# Side-chain replacements in a minibinder against a Pol polyprotein

The target was the retrovirus-related Pol polyprotein from transposon 17.6 of Nephila pilipes.

Target sequence, possibly a single domain: MDETRQVTINGVTGAACADTAATHSIAGETLYHILKKQGTTFSTGSLTVALADGSKIEREVNTTCVKIRLGGRTLPLKLVALPGAKNNNTLLGMDFLESSGILLNVKRKTWFFDDQPKCQFHFV

Starting minibinder: SERDAVVEQAEAIARAIIEEIFGPRARGRILELLSAEREPGTGYWIVRLRARIDDRELPVTIRTRAPSNQ

In silico complex, binder last:
Amino acid sequence: MDETRQVTINGVTGAACADTAATHSIAGETLYHILKKQGTTFSTGSLTVALADGSKIEREVNTTCVKIRLGGRTLPLKLVALPGAKNNNTLLGMDFLESSGILLNVKRKTWFFDDQPKCQFHFV
Amino acid sequence: SERDAVVEQAEAIARAIIEEIFGPRARGRILELLSAEREPGTGYWIVRLRARIDDRELPVTIRTRAPSNQ
Repeated sequence: MDETRQVTINGVTGAACADTAATHSIAGETLYHILKKQGTTFSTGSLTVALADGSKIEREVNTTCVKIRLGGRTLPLKLVALPGAKNNNTLLGMDFLESSGILLNVKRKTWFFDDQPKCQFHFV
Repeated sequence: SERDAVVEQAEAIARAIIEEIFGPRARGRILELLSAEREPGTGYWIVRLRARIDDRELPVTIRTRAPSNQ
């Protein structure tokens, strides 16, 4: 289930999807490029998958931690960025929802912080 | 620990790249951690995972640094 929401990440406002099927958060293409222009420090790494035919797939990957403004709070957010990915959207995964104490009410289409249950926000 | 943080990061990287390579419907599942060792002399870690991608189990190797506050 994807819930689209306007968020601000390191001062950049845009849409992000909460994705409860994703365990981790991913920077979309546009956000990644803006963060790079802002001088955000990324940890550079790589991934290799060995296929049954003996070939290998290798990808560069960058990771970072940023600040997201959501529901009147500024919260830390770990992002994975894939250089060269095109047209992907920013996803907020379960790691962020759990660490931020965010609960989803799917029936009412709202979300809230577990320490402020009276202040609920509607999905977009 | 640094090792635990590196393994968590490596699993995140693996899930993101599996979706990129194999498409969003082929979401991979990390089945087990095979090893996590420092690469001598580089400051990197080599993390080896076993993952299920659709109906196949494949080895995945991630070379990454531990997350930092820098």

All structures and binding effects were computed rather than measured, and they could be mistaken.

## 1. Positions 58 and 63

When L to W at position 58 and R to H at position 63 were introduced into the starting design, predicted binding declined sharply. Both positions lay in the binder's third strand, where L58 had rested against target V49 and R63 had formed a backbone hydrogen bond with target S46. The mutant could not be placed reliably on the target. The bulky indole may have crowded its site, or histidine may have disturbed the strand pairing, but neither replacement was tested alone. The starting design remained the incumbent.

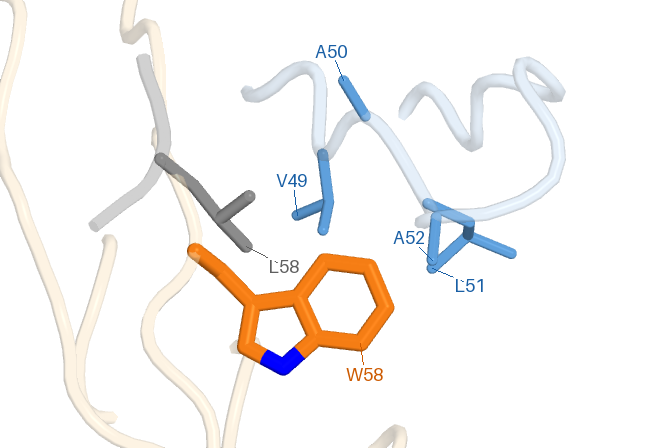
L to W at position 58, with the old side chain in gray, the new one in orange, and target V49, A50, L51 and A52 in blue. The close-ups each come from a single predicted structure, whose polar contacts are dashed; the text follows the consensus of the predictions, so the two can differ.

## 2. Position 62

After I to Q at position 62, modelled binding moved downward relative to the incumbent. Binder I62, also in the third strand, had lain against target L47, whereas the mutant had no dependable binding geometry. A long, polar glutamine was probably a poor partner for leucine, and it also lacked the β-branching that favors a strand. The replacement was discarded.

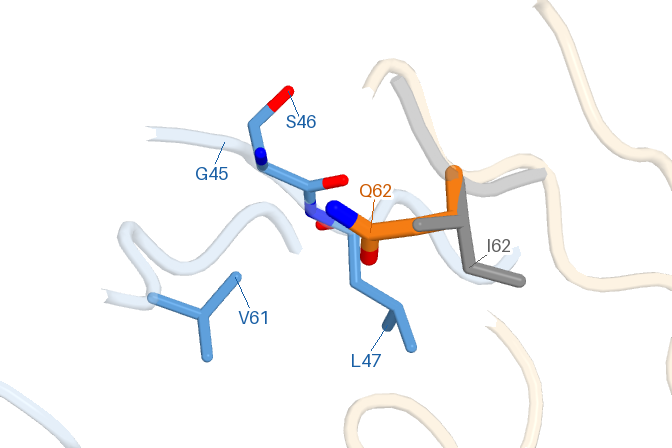
I to Q at position 62, laid onto the earlier design's pose beside target G45, S46, L47 and V61.

## 3. Position 64

For T to I at position 64, the predicted outcome was a gain of affinity. In the third strand, binder T64 had grazed target S43 and G45, and isoleucine merely brushed G45. The new packing appeared elsewhere: binder I13 met target V80, binder E20 met target A85, and binder P59 settled against target A50. Any benefit therefore seemed indirect, perhaps through a small shift in how the binder sat. This mutant became the incumbent.

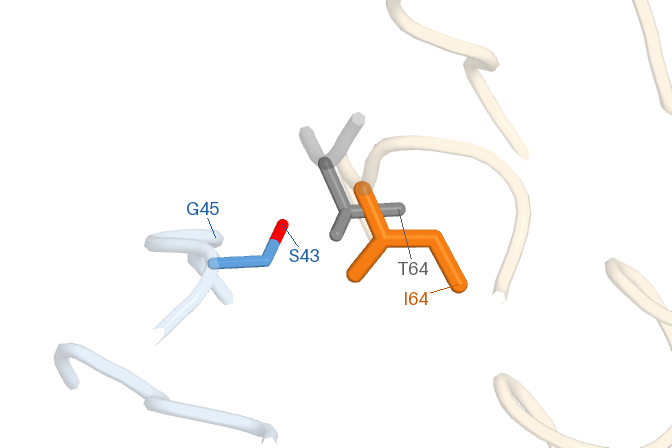
T to I at position 64, with target S43 and G45.

## 4. Positions 13 and 59

Together, I to F at position 13 and P to D at position 59 were predicted to impair binding severely. I13, in the binder's first helix, had fitted against the nonpolar target residues L47, V61 and V80. Binder P59, in the third strand, had both touched target A50 and hydrogen-bonded to its backbone. No credible complex emerged for the mutant. The aromatic ring may have been too large for its patch, or the carboxylate costly beside alanine; the two effects could not be separated. The incumbent was retained.

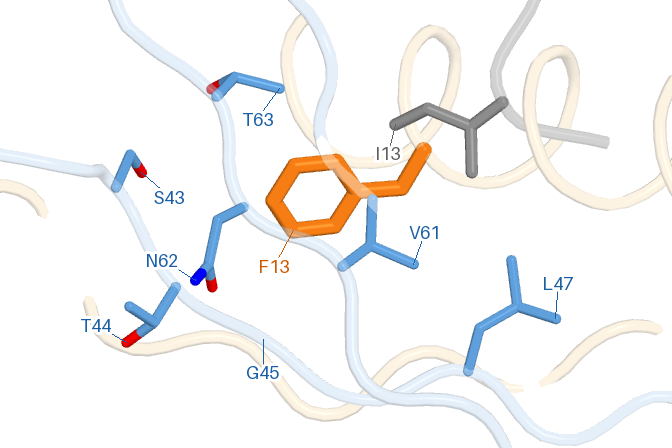
I to F at position 13, with target residues including L47, V61 and T63.

## 5. Position 62

According to the model, I to V at position 62 probably left recognition of the target intact. Valine contacted target L47 just as isoleucine had, which suggested that a shorter β-branched side chain sufficed there. It offered no advantage, however, and the incumbent kept I62.

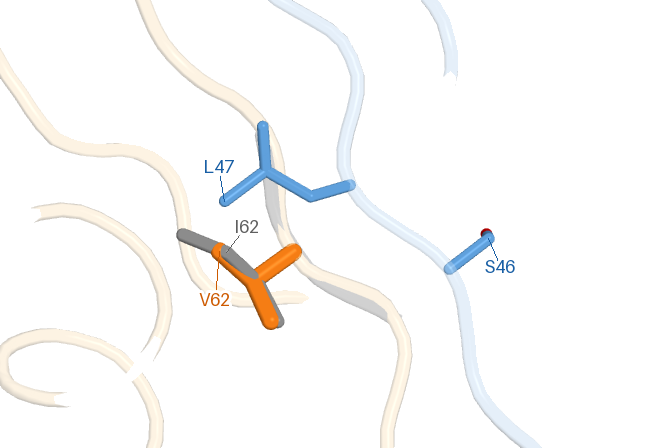
I to V at position 62, with target S46 and L47.

## 6. Positions 17 and 19

Following I to V at position 17 and E to R at position 19, the complex was predicted to be more stable. In the first helix, the smaller V17 kept its hold on target L47, R59 and L82 but no longer reached target V61, and binder I13 lost touch with target L47. Binder E19 had lacked a consistent partner, whereas arginine just reached target D19 and L91.

Exchanging a negative charge for a positive one near an aspartate could have helped, but neither replacement was isolated. Both were carried forward in the new incumbent.

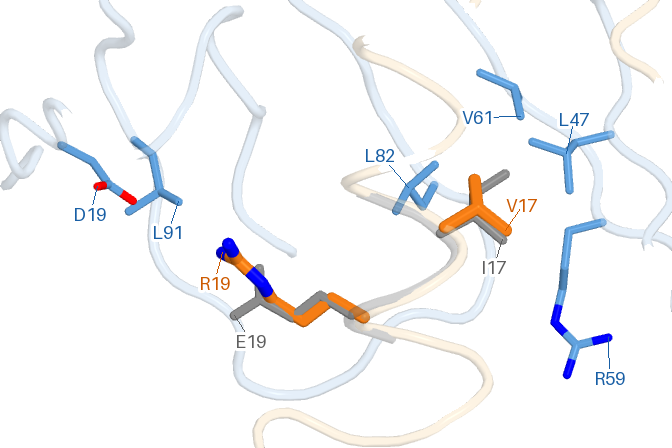
I to V at position 17 and E to R at position 19, with target D19, L47, R59, V61, L82 and L91.

## 7. Position 62

When I to T at position 62 was introduced into the incumbent, computed binding held steady. Threonine preserved the contact with target L47 despite its hydroxyl group. Since isoleucine, valine and threonine all branch at the β-carbon and glutamine does not, shape appeared to matter more here than a wholly nonpolar surface. The incumbent was unchanged.

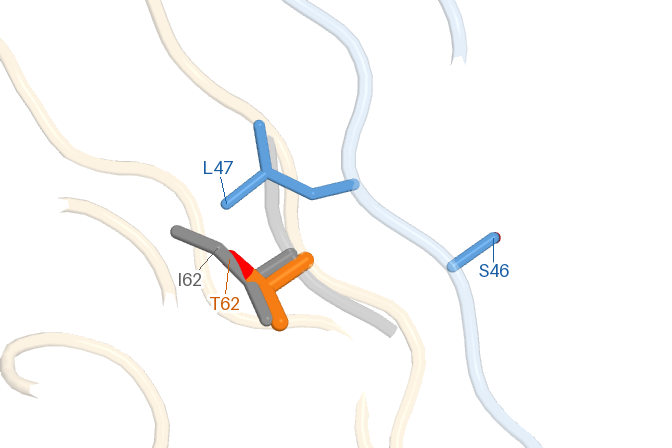
I to T at position 62, with target S46 and L47.

## 8. Position 64

After I to T at position 64, modelled binding moved neither up nor down appreciably. Restoring threonine removed the faint contact with target G45, while binder I13 regained target L47 and binder A16 closed onto target I26. The earlier advantage of isoleucine thus seemed to depend on the surrounding sequence. The incumbent kept I64.

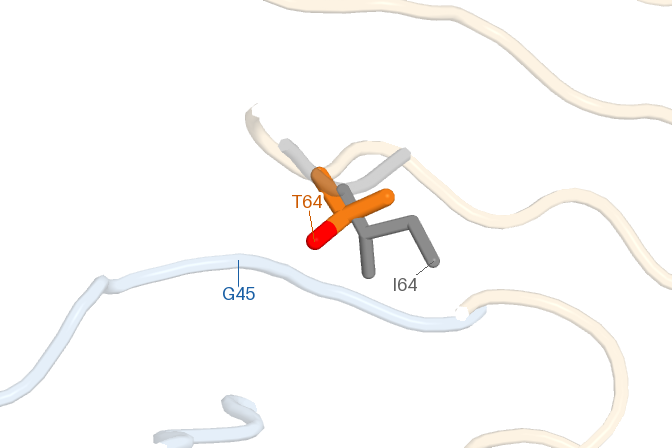
I to T at position 64, with target G45.

## 9. Positions 16 and 63

For A to F at position 16 combined with R to T at position 63, the predicted outcome was a loss of affinity. In the incumbent, the helical A16 had skimmed target I26 and L82, and R63 had paired with the backbone of target S46. The mutant docked differently: its F16 lay against target T30, L31 and T90, and its T63 touched target K67 and bonded to that residue's backbone.

A phenyl ring may not have fitted where alanine had sat, although the strand replacement could also have driven the shift. Neither was kept.

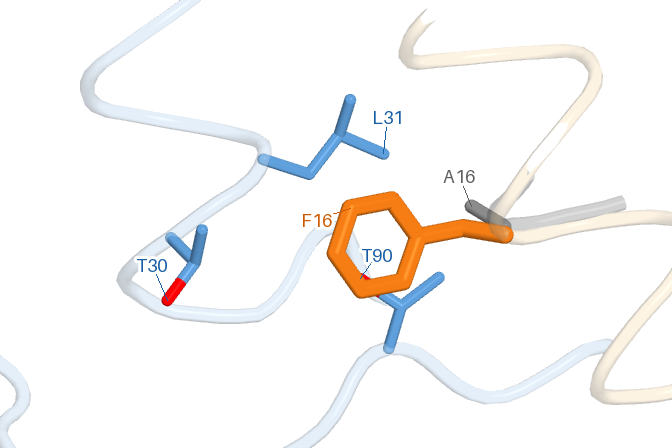
A to F at position 16, with the old binder laid onto the new pose beside target T30, L31 and T90.

## 10. Position 19

R to K at position 19 was predicted to make little difference to binding. Arginine had made only glancing contact with target D19 and L91, and lysine made none that persisted. Those particular contacts therefore seemed dispensable, although the positive charge common to both residues might still have mattered. R19 stayed in the incumbent.

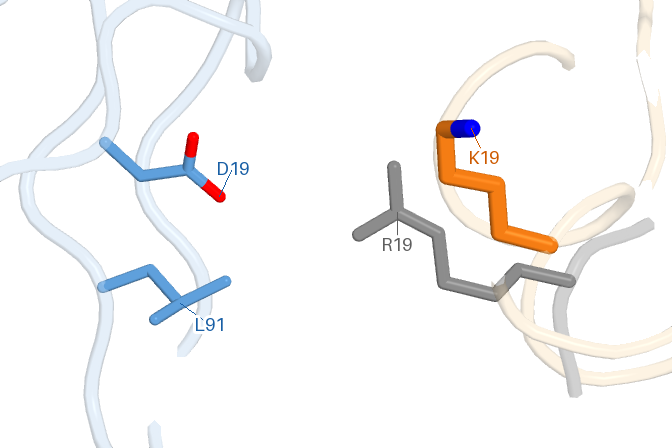
R to K at position 19, with target D19 and L91.

## 11. Positions 13 and 17

In the model, I to P at position 13 with V to E at position 17 greatly impaired recognition of the target. Binder I13 had engaged target V61 and V80, and binder V17 had engaged target L47, R59 and L82. The mutant found no well-defined position on the target.

Proline lacks the amide hydrogen needed for regular helical bonding and may have distorted the helix. Glutamate would have brought a charge among leucines, a cost that target R59 might not have offset. Either could have been responsible, and the incumbent stood.

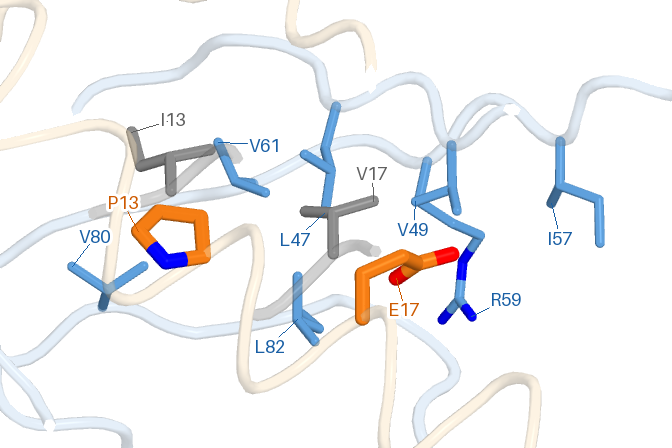
I to P at position 13 and V to E at position 17, with target residues including L47, R59, V61, V80 and L82.

## 12. Position 69

Following N to D at position 69, the complex was expected to be about equally stable. N69, in a binder loop, had lightly touched target K78. Aspartate could in principle have paired with that lysine, but it formed no lasting contact, perhaps because the end of the chain was mobile. The replacement was not adopted.

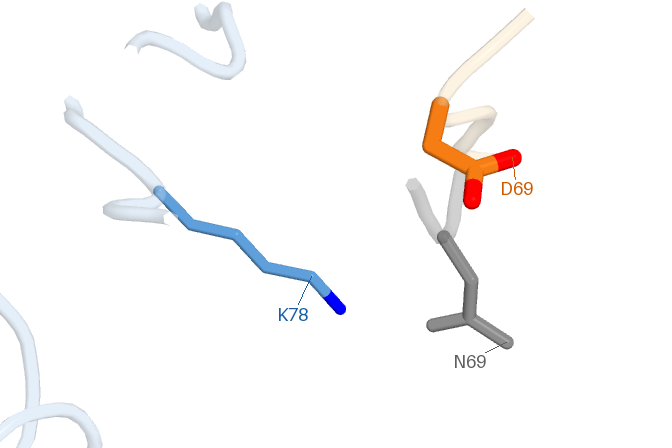
N to D at position 69, with target K78.

## 13. Position 68

When S to R at position 68 was introduced, predicted binding stayed much the same. Serine and arginine alike made only marginal contact with target K78. Tolerance of a large positive side chain near a lysine suggested that this binder loop had room to turn toward solvent. The incumbent kept S68.

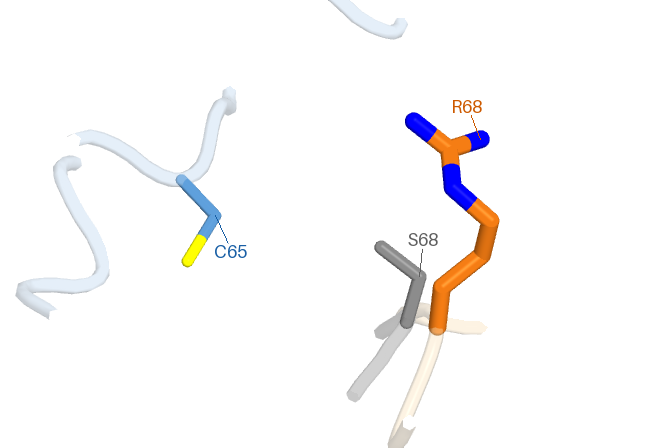
S to R at position 68, with target C65.

## 14. Positions 61 and 63

After T to Q at position 61 and R to F at position 63, modelled binding fell far below that of the incumbent. These third-strand residues had been hydrogen-bonded, backbone to backbone, to target T48 and S46 respectively, and the mutant yielded no trustworthy arrangement of the two proteins. Although such bonds do not involve side chains, the replacements may have changed the strand's conformation or its fit against the target. Their separate roles were unresolved, and both were dropped.

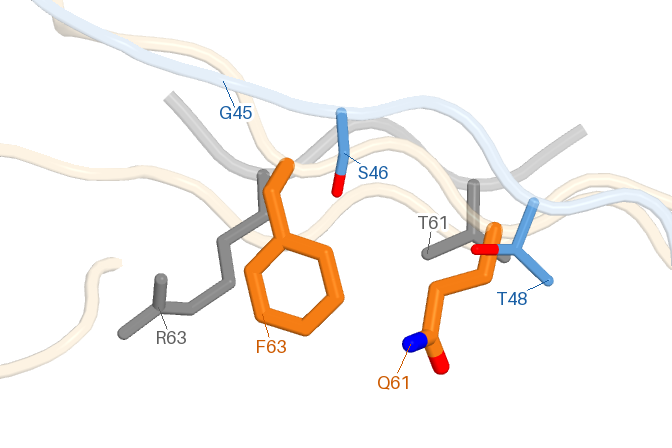
T to Q at position 61 and R to F at position 63, with target G45, S46 and T48.

## 15. Positions 15 and 64

For R to E at position 15 together with I to T at position 64, the prediction was a gain of affinity. R15, in the binder's first helix, had scarcely reached target T23. Glutamate nestled against target A22 and T23 and formed hydrogen bonds with the backbone of target T23 and H24 and with the H24 side chain. Binder T64 again gave up the slight contact with target G45.

Elsewhere, binder Q9, I13 and A16 gained packing against target T63, L47 and I26 respectively, while binder I21 and P59 lost theirs against target R59 and A50. Because I to T at position 64 alone had been neutral in the same incumbent, glutamate was the likely source of the gain, plausibly as an acceptor for the target loop's hydrogen-bond donors. The double mutant became the incumbent.

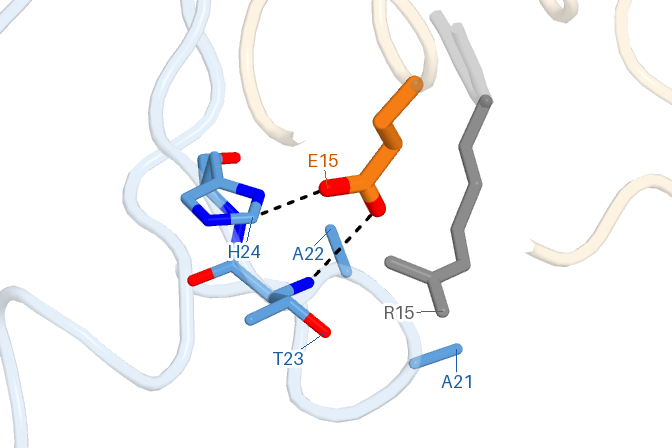
R to E at position 15, with target A21, A22, T23 and H24.

## 16. Position 18

According to the model, I to L at position 18 probably enhanced recognition of the target. Neither side chain made sustained contact with the target, so the contacts did not explain the result. Leucine generally favors helices more than isoleucine does and may have steadied the binder's first helix. The replacement was kept.

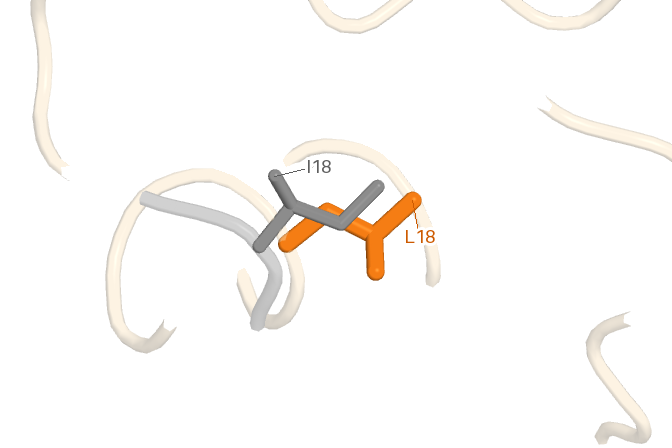
I to L at position 18, with no target residue close enough to be drawn.

## The resulting design and the target's preferences

Mutant 16 was the best design overall, with predicted binding far better than at the start. It carried R to E at position 15, I to V at position 17, I to L at position 18 and E to R at position 19, while position 64 had returned to threonine.

Final sequence: SERDAVVEQAEAIAEAVLREIFGPRARGRILELLSAEREPGTGYWIVRLRARIDDRELPVTIRTRAPSNQ

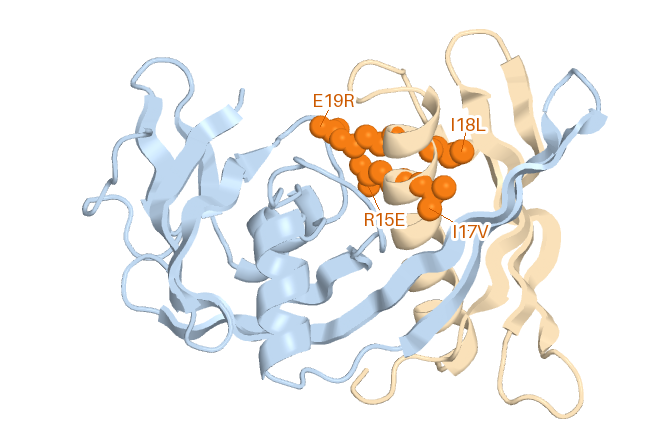
The whole final complex, with the target in pale blue, the binder in pale orange, and side chains that differ from the start as orange spheres.

The final interface was modelled with confidence and rested mainly on a strand and a helix of the binder. In the strand, the predictions favored backbone pairing of T61 and R63 with target T48 and S46, with L58, V60 and I62 covering the nonpolar surface of target L47 and V49. Position 62 accepted each β-branched residue, whereas loop positions 68 and 69 were indifferent to the replacements tried.

In the helix, the predictions favored aliphatic side chains of modest size: I13 against target L47, V61 and T63, A16 against target I26, V80 and L82, and V17 against target L47 and R59. They also favored glutamate at position 15, bonded to the target loop at T23 and H24, and leucine at position 18, outside the interface. Binder E8, R19 and E20 formed salt bridges with target K78, D19 and R59 respectively, although their individual worth was not established and E8 also lay near the like-charged target D95.

The predictions disfavored glutamine at position 62. With less certainty, since these replacements came in pairs, they also argued against aromatic bulk at positions 13, 16, 58 and 63, proline within the helix, glutamine at position 61, and acidic residues at positions 17 and 59.